Q: What surface of the target does this minibinder cover? The target is Csn2, a type II-A CRISPR-associated protein from Dialister.

Target sequence: MKLVHQDWEKAVILNDEKVPLISIENPLCLYHTLKELEEESRTGIGNFMLSEDSQILDMKKRFLFVASPWDMDLNDRKLTTKLLLRLTGEAQNEIYERKSEELCSAIQNWLEKLTMDMPLPVTYDLDVDLEALLKAFHVHLEEQGESLAEKMLIFMKSWDILCGETAFAFYGFRNLMSPEERPLFYENAKEENLNFVLLEGPCHDTIEAEDLFIIDKDLCQIFE

Starting binder, 82 residues: DLKEKLKKVIEELASVDDPNDKFREKMIARLEAFLDILENGEGVSDDDKERAITYLLMVIHKFGGNPELVELAYEVIDEIER

Computed backbone of the complex, before any changes:
């Protein structure tokens, strides 16, 4: 995948050998870039473009802007919806269909006994809504990972599995990882073929594993 | 033929009824720079091709409501990739 902006001289390659690192040293340019990324990830409309194999991808569906570690929620409504739909489908497949029918029958028998002596006209639906049953048990993804780097990998992988191949822009996350954690995170992300870019203000002590794109204080574009 | 198709994209892009769009003016300038590289006969680097494809995809993205421009832009991309 490639991330493109109308003002950029080159596309940023998200799944290359090196991790894309964008450093914007001009404060107004940084502010406007962050605002545009946030807006376009929600609306799909703006001056950015996501592409793959000379085809334009829908940024609203295929792109996520993450401005804070607290915004990485494995139980985001979109993820939870996809998880429950997938599990409901599996519960009705050839392997589990019979077990799911037996469970539904057991619940119906329990309701019949529970309501039998009630001095009111109690009724209920005969068919069990399997998705609603999963919700009643609060089926959800367990929050995992001890480090920020581990949480980022789990977050990106969960989106890729449940929602399809997704591109991510992380703002300010590079400086929240230690110099020892960064190379390990990059290696693991490359192994998983994850599509992401690190976005920062001024950056220091870049490493060979990072593909650096600088927009300096005078708005000059430097590709290293 | 690539040069002729590229000229058609530039002409169609210049005819779009949005004279205040800085994006349109910037893309015309970038595509004209690529045309100059083609016309000088010195050869075209893979970097020049990748940039040109990127600019054409941005035109398609921005002007998706203009089917003639979109078709012309995709034809140029196909010629570059051939």
């Amino acid at each position: 995948m490639k991330l493109v902006h109308q003002d950029w001289e080159k596309a940023v390659i998200l799944n290359d050998e090196k991790v894309p690192l964008i450093s914007i040293e001009n404060p107004l340019c940084l502010y406007h870039t962050l605002k545009e990324l946030e807006e376009e990830s929600r609306t799909g409309i703006g001056n950015f473009m996501l592409s793959e194999d000379s085809q334009i991808l829908d940024m609203k569906k295929r792109f996520l802007f993450v401005a804070s570690p607290w915004d990485m929620d494995l139980n985001d409504r979109k993820l939870t919806t996809k998880l429950l739909l997938r599990l409901t489908g599996e519960a009705q497949n050839e392997i589990y269909e019979r077990k799911s029918e037996e469970l539904c029958s057991a619940i119906q028998n329990w309701l019949e006994k529970l309501t039998m002596d009630m001095p009111l006209p109690v009724t209920y639906d005969l068919d069990v809504d399997l998705e609603a049953l999963l919700k009643a048990f609060h089926v959800h993804l367990e929050e995992q990972g001890e480090s920020l780097a581990e949480k980022m990998l789990i977050f990106m992988k969960s989106w890729d599995i449940l929602c399809g191949e997704t591109a991510f822009a992380f703002y300010g996350f590079r400086n929240l990882m230690s110099p020892e954690e960064r190379p390990l995170f990059y290696e693991n992300a490359k192994e998983e073929n994850l599509n992401f870019v690190l976005l920062e203000g001024p950056c220091h002590d870049t490493i060979e594993a990072e593909d650096l794109f600088i927009i300096d204080k005078d708005l000059c574009q430097i590709f290293e | 033929d690539l040069k002729e198709k590229l000229k058609k994209v530039i002409e169609e892009l210049a005819s779009v009824d949005d004279p205040n769009d800085k994006f349109r003016e910037k893309m015309i300038a970038r595509l004209e720079a690529f045309l100059d590289i083609l016309e000088n006969g010195e050869g075209v680097s893979d970097d020049d091709k990748e940039r040109a494809i990127t600019y054409l995809l941005m035109v398609i993205h921005k002007f998706g409501g203009n089917p003639e421009l979109v078709e012309l832009a995709y034809e140029v991309i196909d010629e570059i990739e051939r």

A: It covers a patch of strands and adjoining loops. Binder helix 3 lies across the target's hydrophobic V4, M49 and I56, with target K2 and K10 at the edge. Helix 2 meets the target loop from Q6 to E9, and helix 4 reaches target S54. All structures and outcomes here come from a prediction model, and no binding has been measured.

Q: What does R51E do?

A: Binder R51, in helix 3, rests against target K10, putting like charges together. The mutation is predicted to be beneficial and becomes the running best. E51 has no steady contact, so the gain probably comes from relieving repulsion. Nearby, binder K26 trades its salt bridge with target D7 for one with E9, and binder D47 loses its bridge to target K10.

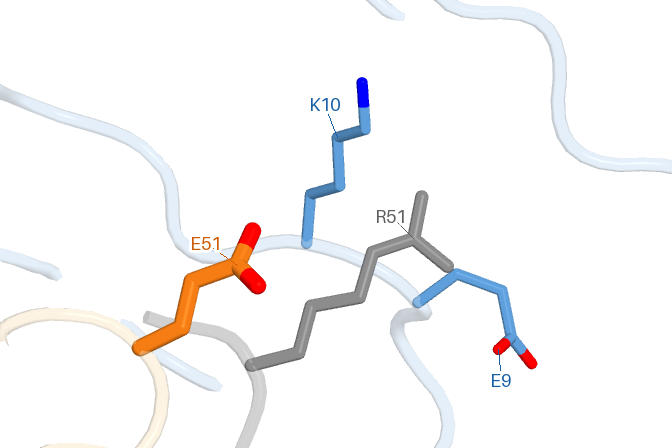
R51E beside target E9 and K10, with the old side chain gray, the new one orange and target residues blue. Here and below, any dashes link polar atoms that lie close in one sampled model; the discussion ignores those that don't recur across predictions.

Q: What about L57F?

A: L57, in helix 3, nestles against target M49, S54 and I56. The variant is a far poorer predicted binder, with no reliable placement on the target. This spot may suit leucine's size and shape better than a rigid ring.

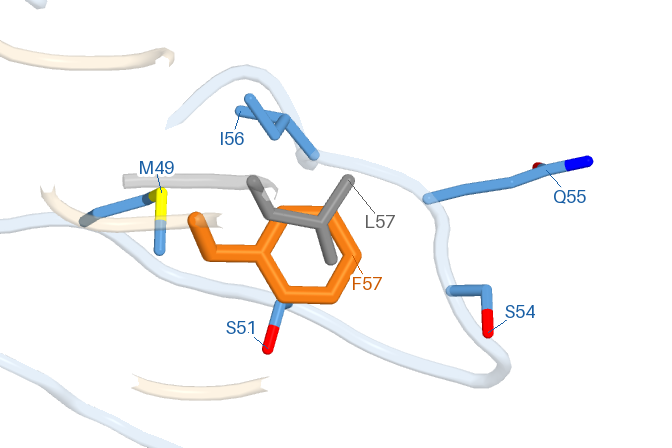
L57F among target M49, S54 and I56.

Q: And L57F together with R30K and M58A?

A: Besides L57, this changes R30 in helix 2, which pairs with target E9, and M58 in helix 3, which covers target V4, Q6 and M49. The combination is predicted to be strongly deleterious, and its docking is uncertain. L57F alone could account for that, so the other mutations cannot be judged.

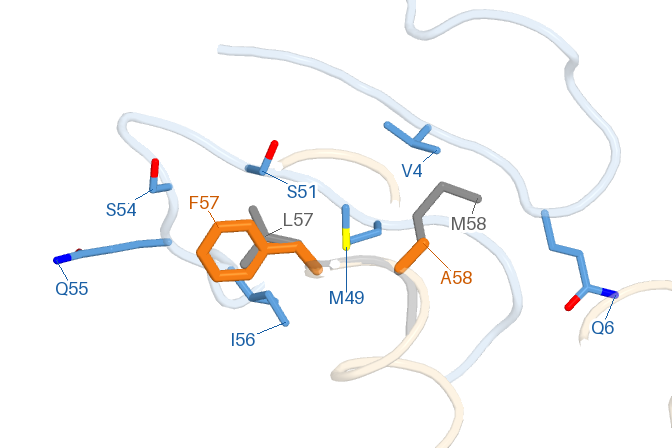
L57F and M58A, laid onto the earlier design's pose, near target V4, Q6, M49 and I56.

Q: How do K26T, E50Q and E81Y fare?

A: K26 in helix 2 bonds to target E9 and the Q6 backbone. E50 in helix 3 pairs with target K2, and E81 in helix 4 hydrogen-bonds to target S54. The variant underperforms the running best in silico. Y81 keeps its bond, but T26 loses steady contact, Q50 only grazes K2, and binder R30 lets go of E9. The lost salt bridges are a plausible cause.

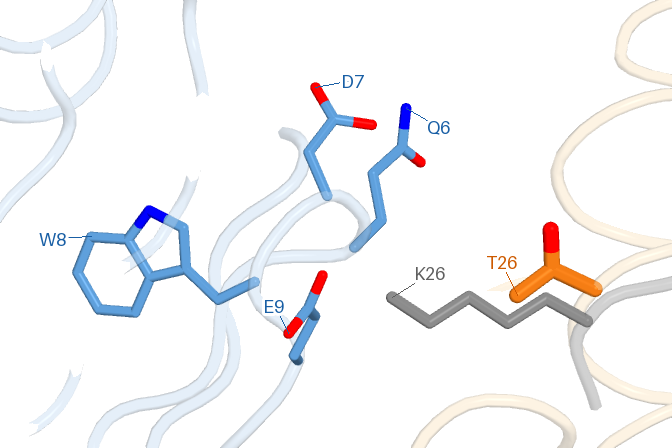
K26T beside the target loop from Q6 to E9.

Q: What happens with K7R, E50D and T54D?

A: K7 in helix 1 has no steady contact, E50 pairs with target K2, and T54 in helix 3 brushes target K2, V4 and M49. This is a poorer predicted binder. R7 stays out of contact, and D54 bridges to K2 while the shorter D50 hardly reaches it, so the variant may merely relocate a salt bridge.

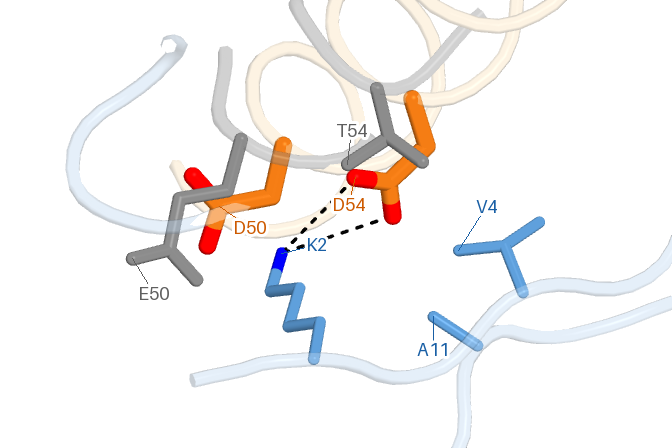
T54D and E50D near target K2, V4 and A11.

Q: What about K26R, R30K and H61K?

A: K26 and R30 both pair with target E9, while H61 in helix 3 lies against target M49 and I56. The variant outperforms the running best in silico and replaces it. R26 and K30 only skim the loop, but K61 forms a salt bridge with target E40, hydrogen-bonds to the G46 and F48 backbone, and leans on F48 and M49. Binder T54 also gains a bond to target K2. Lysine's long chain and charged tip probably drive the gain, though H61K is not tested alone.

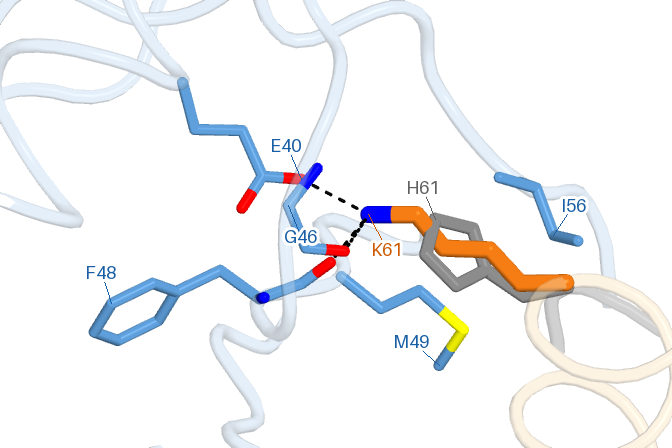
H61K among target E40, G46, F48 and M49.

Q: What comes of T54D, L57W and I77H?

A: T54 now bonds to target K2, L57 sits against target M49, S54 and I56, and I77 in helix 4 just reaches S54. These mutations are predicted to be strongly deleterious, and no dependable pose emerges. Tryptophan's bulk is a likely suspect given L57F, although the others may contribute.

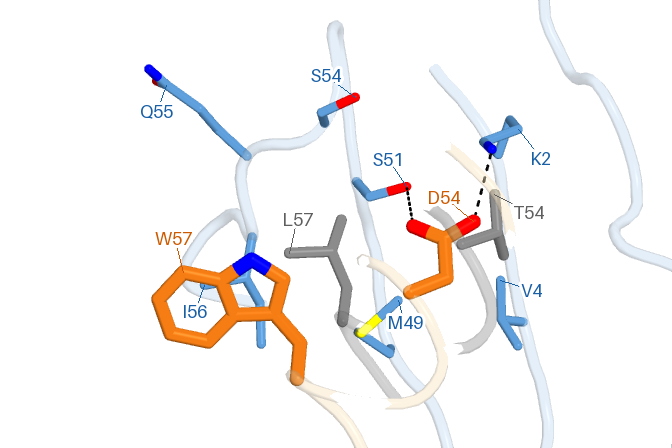
L57W and T54D near target K2, V4, M49 and I56.

Q: And R26H, K62H and E81S?

A: R26 lightly touches target Q6 and D7, K62 in helix 3 brushes Q6, and E81 bonds to target S54. The result is a poorer predicted binder. Both histidines make only glancing contact, and the short S81 loses the hydrogen bond, which may explain the decline.

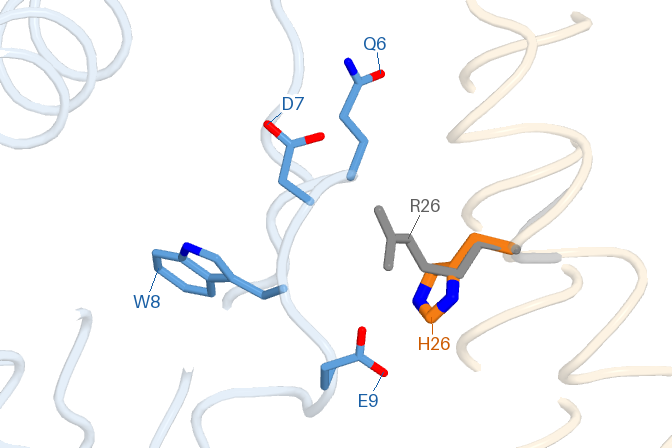
R26H beside target Q6, D7, W8 and E9.

Q: What do F23S, Y55A and E81I do?

A: F23 in helix 2 rests on target Q6, Y55 in helix 3 grazes target E9, and E81 bonds to target S54. The variant underperforms by a wide margin in silico and cannot be placed with confidence. Losing both aromatic rings and a hydrogen-bonding group may remove too much support at once.

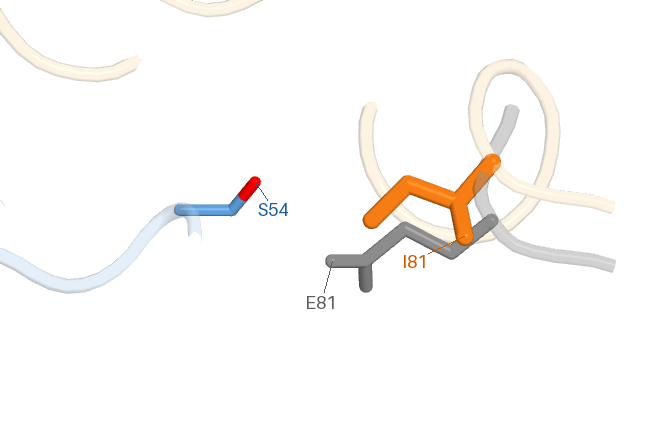
E81I next to target S54.

Q: What about K61Y alone?

A: K61 engages target E40, M49 and the G46 and F48 backbone. The mutation is predicted to be deleterious. Tyrosine keeps the backbone bonds and adds contact with target I56, but its link to E40 is a hydrogen bond in place of a salt bridge. Positive charge seems to matter more here than extra packing.

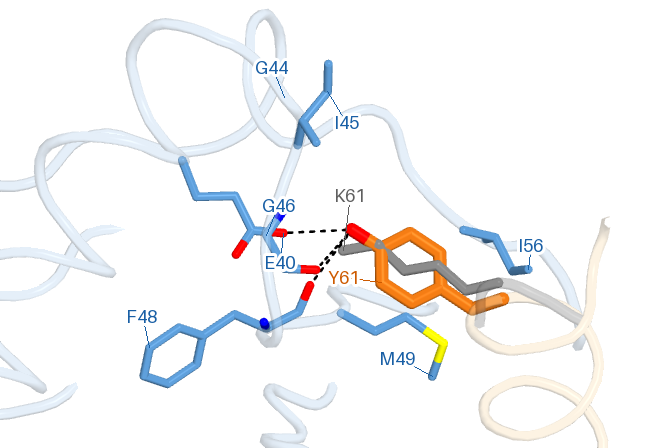
K61Y among target E40, G46, F48, M49 and I56.

Q: And M27F?

A: M27, in helix 2, has no steady contact with the target. The variant is a poorer predicted binder. F27 has none either, and binder K62 gains a bond to target Q6, so the contacts do not explain the result.

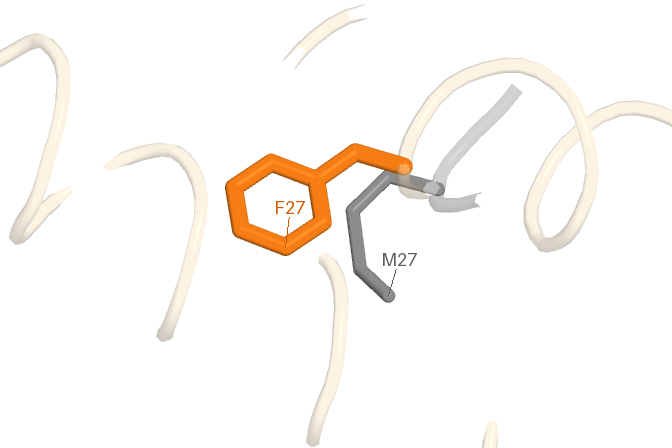
M27F, with no target residue close enough to draw.

Q: How does L72M fare?

A: L72, in helix 4, makes no lasting target contact. The mutation is predicted to be neutral, and the running best stays as it is. M72 also lacks contact, as might be expected of a mild swap outside the interface.

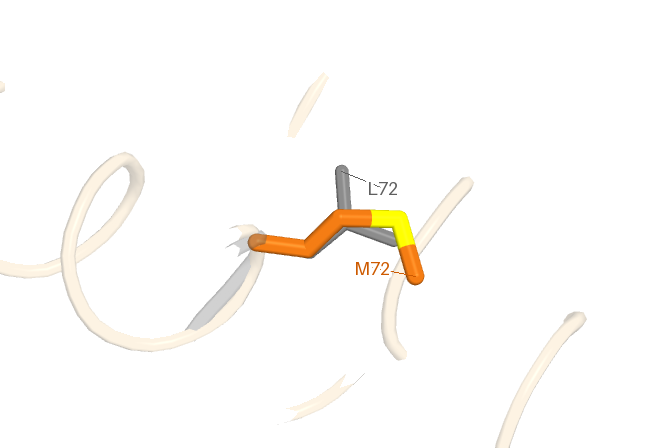
L72M, with no target residue near enough to show.

Q: What happens with E50M, I53F and L57Q?

A: All lie in helix 3: E50 pairs with target K2, I53 touches target S54, and L57 meets target M49, S54 and I56. In silico, the variant underperforms severely. M50 holds K2 only by a backbone hydrogen bond, and F53 still touches S54. Q57 stays against M49 and I56 and bonds to target S51 and the D53 and S54 backbone. Those bonds may not repay burying a polar group and losing a salt bridge.

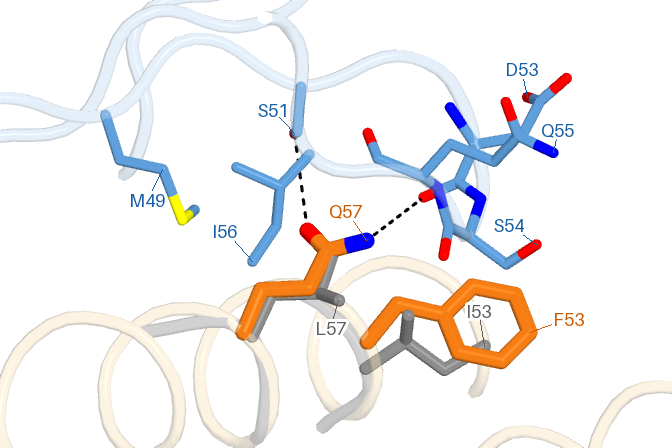
L57Q and I53F near target M49, S51, D53, S54 and I56.

Q: And F23Y, T54E and Y55R?

A: F23 rests on target Q6, T54 bonds to target K2, and Y55 grazes target E9. This is a better predicted binder and becomes the running best. Y23 and R55 keep much the same contacts, while E54 bridges to K2, lies against target V4 and bonds to target S51. Binder R26 now pairs with target D7, and binder E51 meets target K10 and the A11 backbone. Glutamate's reach is a plausible reason, though the credit belongs to the set.

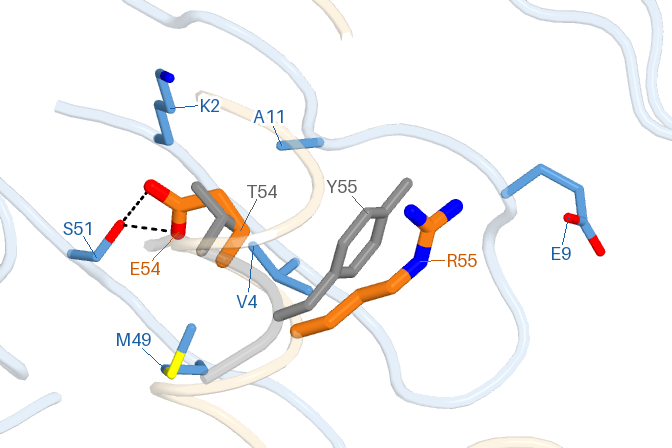
T54E and Y55R near target K2, V4, E9 and S51.

Q: What about E51F, K62N and E81H?

A: E51 contacts target K10 and A11, K62 hydrogen-bonds to target Q6 and N47, and E81 to target S54. The combination is predicted to be strongly deleterious. H81 keeps its bond, but F51 only brushes target E9, and N62 target G46. Lost polar contacts at binder positions 51 and 62 may be responsible.

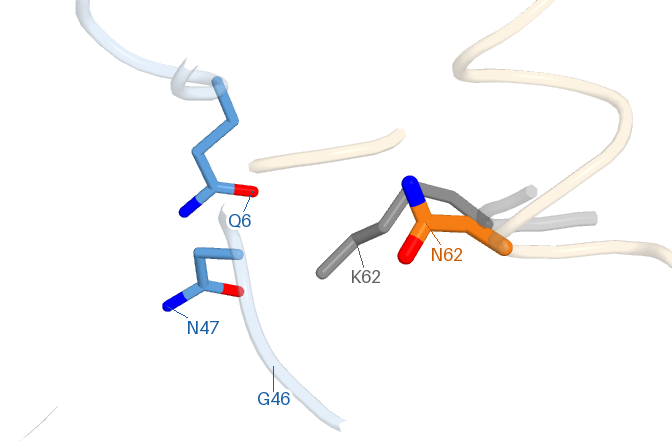
K62N near target Q6, G46 and N47.

Q: How do Y23L, E54Y and K61N fare?

A: Y23 rests on target Q6, while E54 and K61 form salt bridges with target K2 and E40, respectively. The variant is a far poorer predicted binder. L23 still touches Q6, Y54 meets target V4 and the stretch from E9 to A11, and N61 simply lies against target M49 and I56. Both salt bridges and K61's bonds to the target backbone vanish, probably outweighing the new packing.

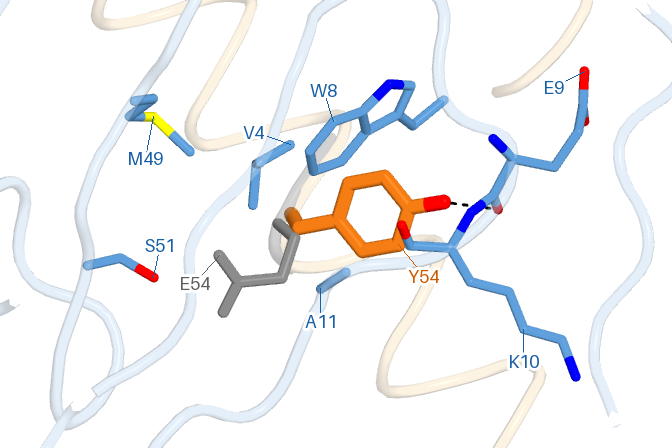
E54Y near target V4, E9, K10 and A11.

Q: What do Y23F, I28V and E54D do?

A: Y23 touches target Q6, I28 in helix 2 has no steady contact, and E54 spans target K2, V4 and S51. The variant underperforms in silico. Contacts at positions 23 and 28 are unchanged. D54 retains the K2 bridge but misses S51, and binder E51 loses its hold on target K10 and A11. Length may therefore matter alongside charge at position 54, though E54D is not isolated.

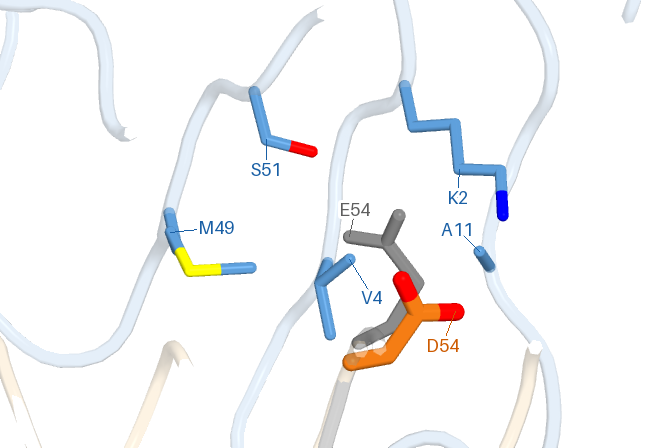
E54D near target K2, V4 and S51.

Q: Which design is best overall?

A: The one carrying R51E, then K26R, R30K and H61K, then F23Y, T54E and Y55R. It is a far better predicted binder than the start, with a confidently modelled interface.

Its sequence: DLKEKLKKVIEELASVDDPNDKYRERMIAKLEAFLDILENGEGVSDDDKEEAIERLLMVIKKFGGNPELVELAYEVIDEIER

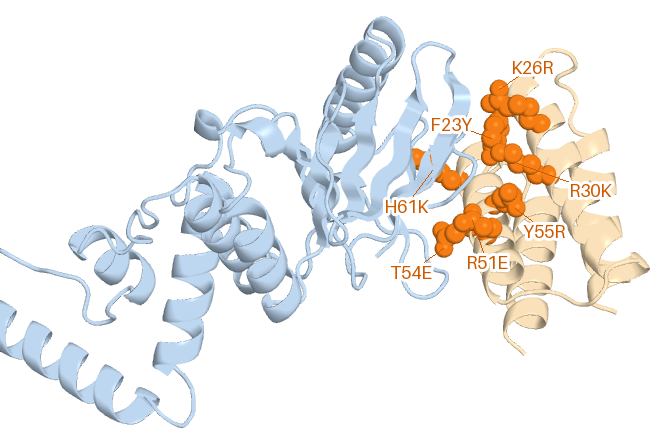
The whole final complex, with the target pale blue, the binder pale orange and side chains that differ from the start as orange spheres.

Q: So what does this target want from a binder?

A: The predictions favor a hydrophobic center on helix 3, with binder L57, M58 and I60 covering target V4, M49 and I56. Around it they favor long charged side chains: glutamates at binder positions 50 and 54 for target K2, glutamate over arginine at 51 beside target K10, and lysine at 61 for target E40 and the nearby backbone. At the rim, binder R26 and K30 pair with target D7 and E9, binder Y23 and K62 meet target Q6, and binder E81 bonds to target S54.

Single mutations argue against phenylalanine at binder positions 57 and 27, and tyrosine at 61. Less directly, combined variants argue against tryptophan or glutamine at 57, shortening the acids at 50 and 54, and giving up salt bridges or rim hydrogen bonds for extra packing.